Substitutions in a nanobody directed at a DUF1840 domain-containing protein

The nanobody covered a mixed surface of strands, loops and parts of helices on a DUF1840 domain-containing protein from Betaproteobacteria. Nonpolar side chains lay among polar and charged ones across this patch.

Target sequence: MLVKFNSSTSGQIMMFAPAARQLLEILHKDCTARGVITSEQLPEAIERLRRAVAGGGSNGTLPPQAGTPAQDDDSNDDRRADGPPIGLAQRAFPLIELLEWTRKEDGYILWEAAKDF

Starting nanobody sequence: EVQLLESGGGEVQPGGSLRLSCAASGFTISSYYMSWYRQAPGKQREWVSTITTRGRTGYAESVKGRFTISRDNAKNTLYLQMSSLRAEDTAVYYCAKVEFYPTSDTNYEPKDYWGQGTLVTVKP

Co-folded model of the target and the binder:
């Protein structure tokens, strides 16, 4: 199941529900079919995601970004919560970038899915 | 009572221009995020553009550089200036007031108020 994160100002990204759930749980969001990260929530949301990525160990030397927008499905290894957090960093960075651009433009994020996840 | 009345749609040739208007009543448009959406026959409604309370603007990639969102706070009216129109721009265009309400301490649910829409048809 795909979850779409739409910025009011800065584009969109898609990811599968397991990855979206992981990121939204870091943000203390319920994984509802529709939800919002308001402009007032963006600074804390960005900080939470960056902290989670940094707290995962050696992700300070993150791999060079996949040059393609589709690298979000490169890892079915997300189930390894106790292993290296490479999957977390790679999944989080596109969302972090979207949040940062959206914050800069005074926007908000809307996510949508077919059902709660 | 919130009301949004779109106007300015019509038939236009490819490469032509139209200006859509959205007269708002029941609220002050500068206090809310205001958006344009569109829906082509048989397709899902898609986001076109948003203007923020501070006047920042965002555009879908398909319309960037061709469409301009603006507002006139004195007339409480939102505008969409469309230029270089293409056949794929044919749709019903909707004005939206964007509003969120809390469902818990950290969660919000989006609630959009929509107008009736105005039809834009791009034909040779």
């Amino acid at each position: 199941m795909l979850v779409k994160f739409n910025s009011s100002t800065s584009g969109q990204i898609m990811m599968f529900a397991p990855a979206a759930r992981q990121l939204l749980e870091i943000l203390h969001k319920d994984c509802t079919a529709r939800g919002v990260i308001t402009s007032e929530q963006l600074p804390e949301a960005i900080e939470r995601l960056r902290r989670a990525v940094a707290g995962g160990g050696s992700n300070g030397t993150l791999p060079p970004q996949a040059g393609t927008p589709a690298q979000d499905d490169d890892s079915n290894d997300d189930r390894r919560a106790d292993g290296p957090p490479i999957g977390l960093a790679q999944r989080a960075f596109p969302l972090i970038e979207l949040l940062e651009w959206t914050r800069k433009e005074d926007g908000y994020i809307l996510w949508e899915a077919a059902k709660d996840f | 009572e919130v009301q949004l009345l779109e106007s300015g749609g019509g038939e236009v040739q490819p490469g032509g221009s139209l200006r859509l208007s959205c007269a708002a009543s029941g609220f002050t448009i500068s206090s809310y995020y205001m958006s344009w959406y569109r829906q082509a026959p048989g397709k899902q409604r898609e986001w076109v553009s948003t203007i923020t309370t501070r006047g920042r603007t965002g555009y879908a990639e398909s319309v960037k550089g061709r469409f301009t969102i603006s507002r006139d706070n004195a007339k409480n009216t939102l505008y969409l200036q469309m230029s270089s129109l293409r056949a794929e721009d044919t749709a019903v265009y909707y004005c939206a007031k964007v509003e969120f309400y809390p469902t818990s301490d950290t969660n919000y649910e989006p609630k959009d108020y929509w107008g009736q829409g105005t039809l834009v048809t791009v034909k040779p």

Every structure and binding outcome described here came from computation, and none from measurement. Residues are numbered sequentially along each chain rather than by an antibody scheme.

In the starting model, the binder's CDR3 lay across target residues H28 to D30, R34, V36, T38, Q41, Y108 and L110. CDR1 reached target S39 and the loop from D106 to Y108, CDR2 formed salt bridges with target E105 and D106, and binder W47 and T50 rested against target S8. Each variant was made from, and compared with, the best design up to that point, termed the baseline.

The T106Y variant's predicted affinity rose above that of the starting design. In CDR3, threonine had formed a hydrogen bond to the backbone of target H28, whereas tyrosine packed against that residue. The binder's main-chain hydrogen bonds to target K29 and Q41 persisted. A broad aromatic ring against the histidine was plausibly worth more than the small polar contact it replaced. T106Y was carried forward.

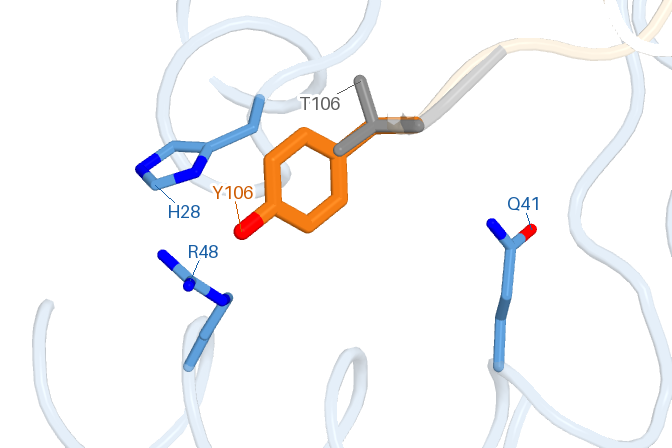
T106Y is shown with the old side chain in gray, the new one in orange and target H28, Q41 and R48 in blue. Dashes in these pictures mark polar contacts in a single prediction; the text goes by what most predictions agree on, which may be fewer bonds.

In CDR2, T53P/R54K raised predicted binding. Binder T53 had only grazed target D106, and proline made no persistent contact with the target. Lysine at position 54 kept both the packing and the salt bridge that arginine had made with D106. The contacts therefore did not explain the gain. Proline may have stiffened the loop, but neither substitution was tested alone. Both entered the baseline.

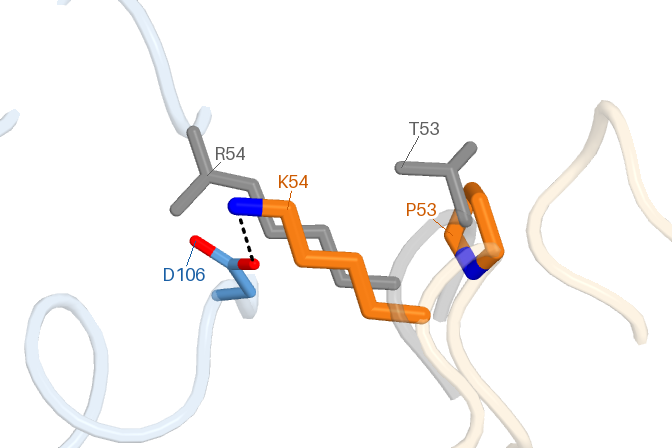
T53P/R54K is shown beside target D106.

T52W was predicted to leave the binder holding the target far less tightly. The small CDR2 threonine had sat in light contact with target T9, E105 and D106, and with tryptophan the nanobody could not be placed reliably on the target. The indole ring probably needed more room than this site offered. T52 was retained.

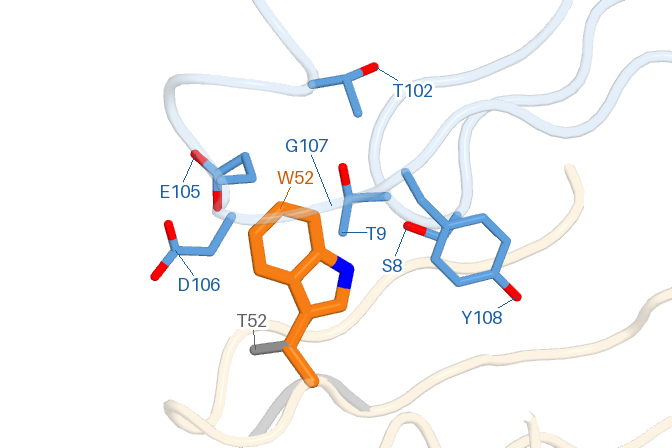
T52W is superimposed on the baseline pose among target S8, T9, T102 and E105 to Y108.

The Y106F/P110N variant's computed affinity sank below the baseline. Within CDR3, phenylalanine reproduced the tyrosine's contacts with target H28, K29 and Q41. Binder P110 had lain against target R34, G35 and L110, with a main-chain hydrogen bond to R34, but asparagine kept only the L110 contact. The salt bridge from binder D112 to target R34 also disappeared. These losses pointed toward position 110, although a cost of removing the tyrosine hydroxyl could not be excluded. Neither substitution was kept.

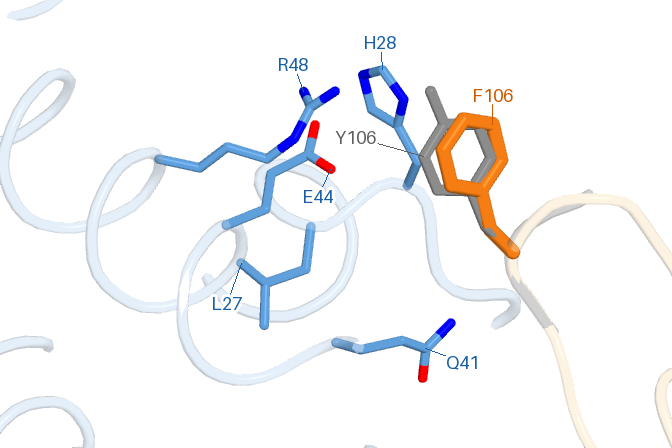
Y106F is shown with target L27, H28, Q41, E44 and R48.

At the base of CDR3, V98I strengthened modelled binding. Both valine and isoleucine packed against target Y108, and binder T50 gained a hydrogen bond to the backbone of target S8. The extra methylene group may have improved the nonpolar fit or subtly adjusted how the nanobody was seated. V98I joined the baseline.

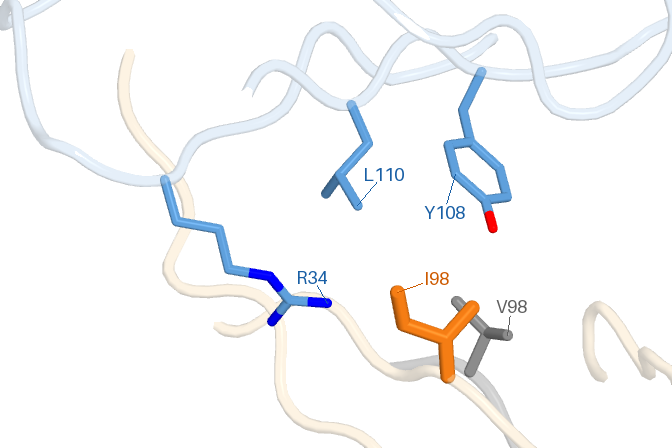
V98I is shown with target R34, Y108 and L110.

T52S/D112F was expected to leave the binder attached about as tightly as before. Serine in CDR2 packed against target D106 and hydrogen-bonded to it, where threonine had made only glancing contact. In CDR3, D112F exchanged the salt bridge with target R34 for nonpolar contact with target L110. Binder W47 and R56 gained contacts with target T9 and D106, respectively, while T50 lost its hydrogen bond to target S8. Gains and losses may have cancelled, and the baseline was unchanged.

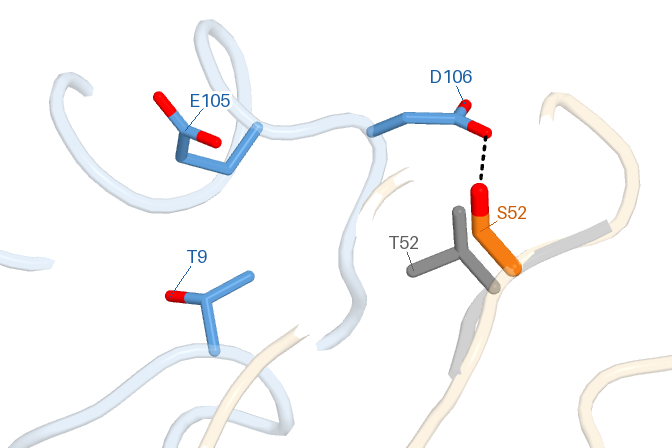
T52S is shown with target T9, E105 and D106.

The Y106I variant's predicted affinity fell far below the baseline. Isoleucine still touched target H28 and kept the main-chain bonds to K29 and Q41, but contacts changed elsewhere in CDR3. Binder F100 lost target T38, binder Y108 lost target V36, and binder P110 gained V36 while losing its hydrogen bond to target R34. A β-branched side chain, like the original threonine, may have supported the loop's fit less well than a flat ring. Y106 was retained.

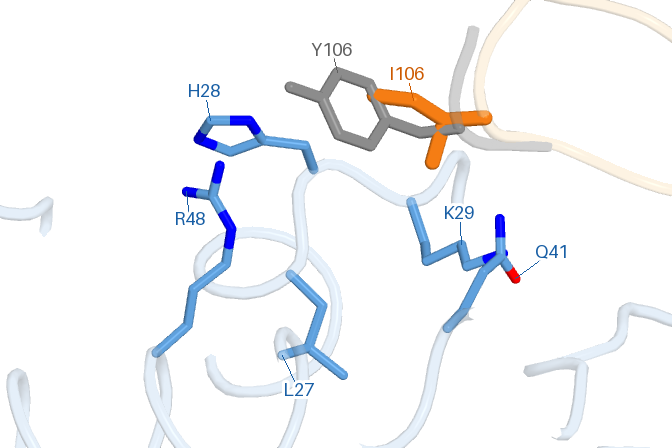
Y106I is shown with target L27, H28, K29, Q41 and R48.

P110V kept predicted binding roughly steady. Valine preserved the CDR3 proline's packing against target R34, G35 and L110 and added V36, but the main-chain hydrogen bond to R34 was lost. Binder W47 also gained contact with target T9. Wider nonpolar contact with the target's strands appeared to offset the missing bond, and the baseline stayed as it was.

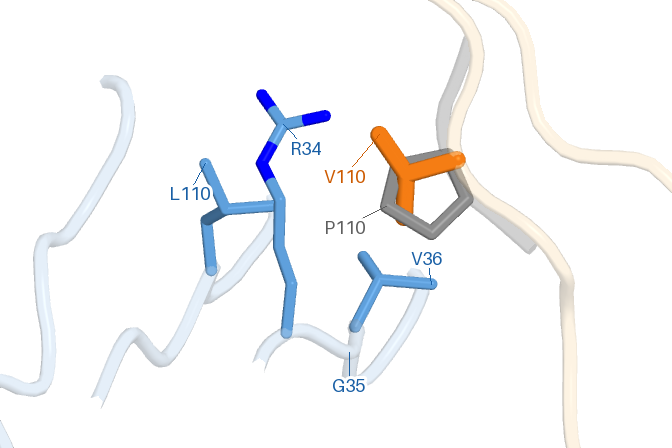
P110V is shown against target R34, G35, V36 and L110.

In the model, Y33N left the binder gripping the target much less tightly. The CDR1 tyrosine had rested against target G107 and Y108 and hydrogen-bonded to the backbone of D106. Asparagine kept only the Y108 contact, the nanobody shifted on the target, and binder K54 lost its packing and salt bridge with target D106. The short amide evidently could not match the ring's surface and reach, which may have held neighbouring CDR2 in position. Y33 was retained.

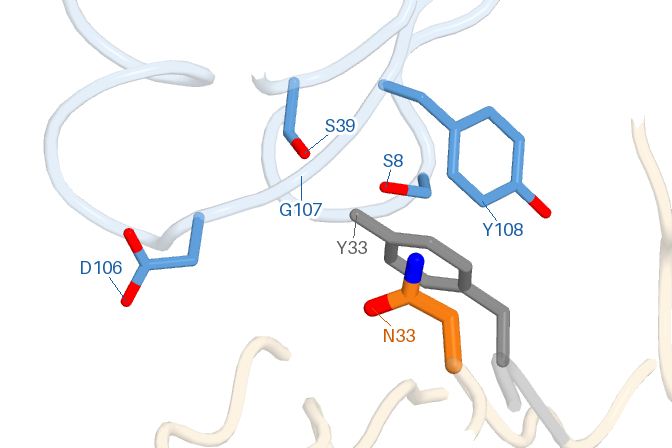
Y33N is shown with target S8, S39, D106, G107 and Y108.

The P110V/D112F variant's computed affinity climbed above the baseline. Valine again traded the hydrogen bond to target R34 for packing that extended to V36. Phenylalanine now lay against R34 in place of the aspartate's salt bridge, a reasonable pairing because arginine offers a flat, cationic surface to aromatic rings. Since P110V alone had been neutral, D112F appeared to supply the gain in this setting, although it had brought no net benefit alongside T52S. The two CDR3 substitutions may have cooperated, and both were carried forward.

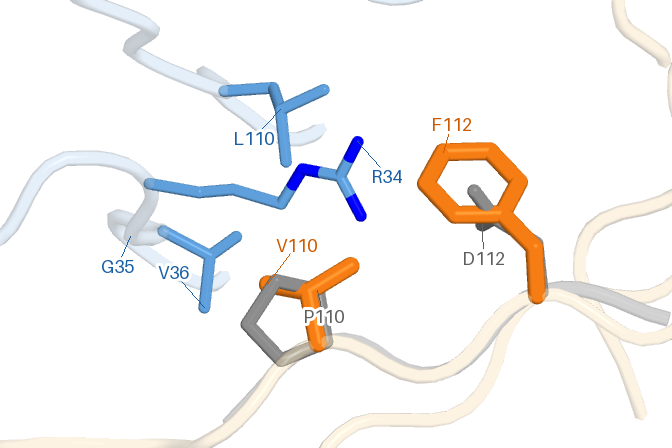
P110V/D112F is shown against target R34, G35, V36 and L110.

In CDR3, Y106R/N107D lowered predicted binding. Arginine kept the tyrosine's contacts and added a hydrogen bond to the backbone of target L27 and a salt bridge with E44, but it approached the positive target R48. Aspartate likewise kept the asparagine's contacts with target K29 and D30, while placing a negative charge beside D30. Binder W47 gained target T9 and S10, whereas binder Y108 lost target V36 and binder V110 lost target G35. Repulsion at either site may have outweighed the new bonds. The pair was discarded.

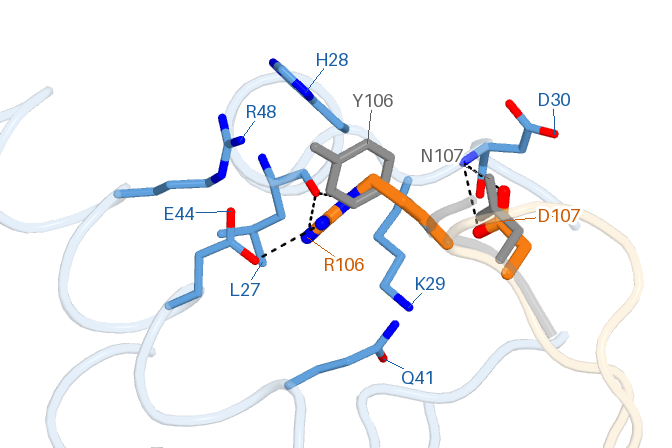
Y106R/N107D is shown with target L27 to D30, Q41, E44 and R48.

G58D was predicted to leave the nanobody far more loosely bound. The CDR2 glycine had only brushed target S8 and T9. Aspartate packed against T9 and hydrogen-bonded to the backbone of S10, but binder W47 and T50 both lost contact with S8. A side chain here probably displaced this target loop from its seat on the nanobody. G58 was retained.

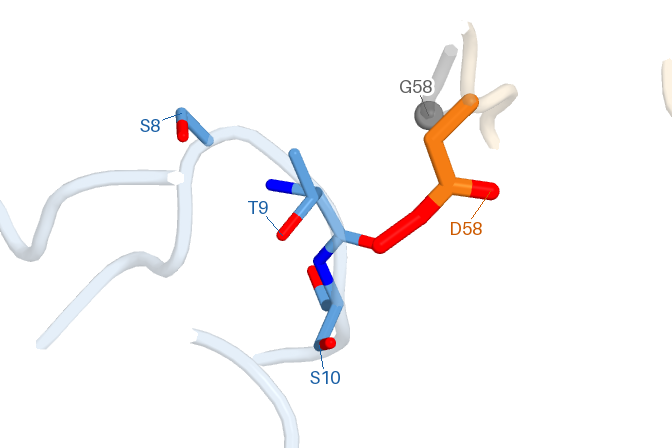
G58D is shown beside target S8, T9 and S10.

The N107L/Y108N variant's modelled affinity dropped far below the baseline. In CDR3, leucine still touched target K29 and D30 but lacked the asparagine's hydrogen bond to the D30 backbone. Binder Y108 had spanned target V36, T38 and Q41, whereas its replacement packed only against V36 and formed a hydrogen bond to Q41. The lost backbone bond, the lost aromatic surface or both could have been responsible. Neither substitution was kept.

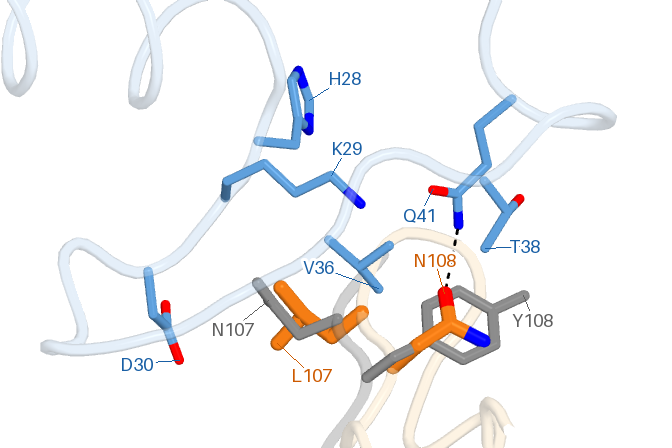
N107L/Y108N is shown with target H28 to D30, V36, T38 and Q41.

In CDR2, R56K/G58N sharply lowered computed binding. Lysine preserved the packing and salt bridge with target E105 but lost the arginine's hydrogen bond to the backbone of K104. Asparagine pressed against target T9, binder W47 and T50 again lost target S8, and binder F112 lost target R34. The resemblance to G58D suggested crowding at position 58, although R56K may also have contributed. The baseline was unchanged.

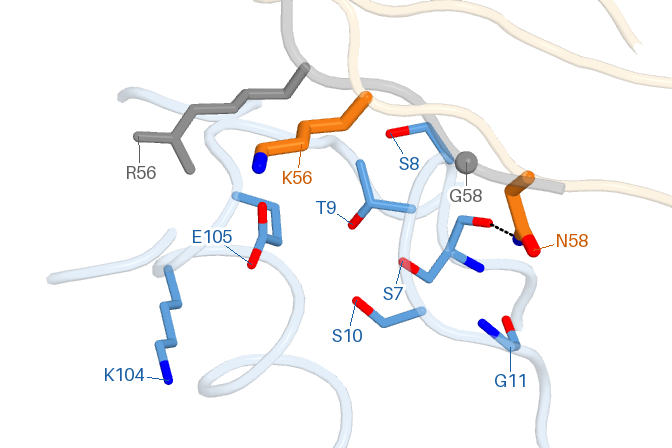
R56K/G58N is shown with target S7 to G11, K104 and E105.

I98W was expected to leave the binder holding the target much less tightly. In the current baseline this CDR3 isoleucine only skimmed target Y108, and tryptophan yielded no dependable model of the complex. A site that accepted valine and favored isoleucine was probably too confined for an indole ring. I98 was retained.

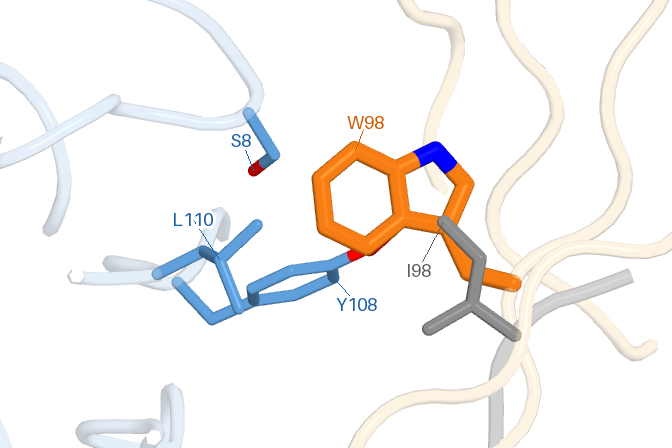
I98W is shown with target S8, Y108 and L110.

The best design overall carried T53P/R54K/V98I/T106Y/P110V/D112F. It was predicted to bind far better than the starting nanobody, and its interface was modelled with confidence.

Final nanobody sequence: EVQLLESGGGEVQPGGSLRLSCAASGFTISSYYMSWYRQAPGKQREWVSTITPKGRTGYAESVKGRFTISRDNAKNTLYLQMSSLRAEDTAVYYCAKIEFYPTSDYNYEVKFYWGQGTLVTVKP

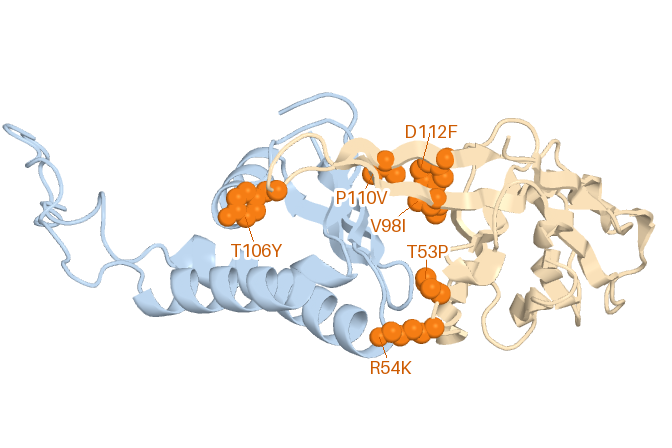
The final complex is shown with the target in pale blue, the binder in pale orange and the side chains that differ from the start as orange spheres.

Overall, the predictions favored a binder whose CDR3 laid aromatic and nonpolar side chains across the target: Y106 against target H28, F100 and Y108 over target V36 and T38, and V110 paired with F112 around target R34. Binder N107 supplied a neutral hydrogen-bonding group beside target D30, and position 98 was best served by a medium-sized aliphatic residue. The target stretch from K104 to Y108 was held by binder Y33, with its ring and hydrogen bond, and by positive side chains at binder positions 54 and 56. Binder W47 and T50 rested on target S8, with glycine at 58 apparently leaving them room to do so. The predictions disfavored tryptophan at binder positions 52 and 98, the side chains tried at 58, and exchange of the tyrosines at 33 and 106 for smaller, nonaromatic residues. They also disfavored paired CDR3 changes that brought like charges together or removed both the N107 hydrogen bond and the binder's Y108 ring.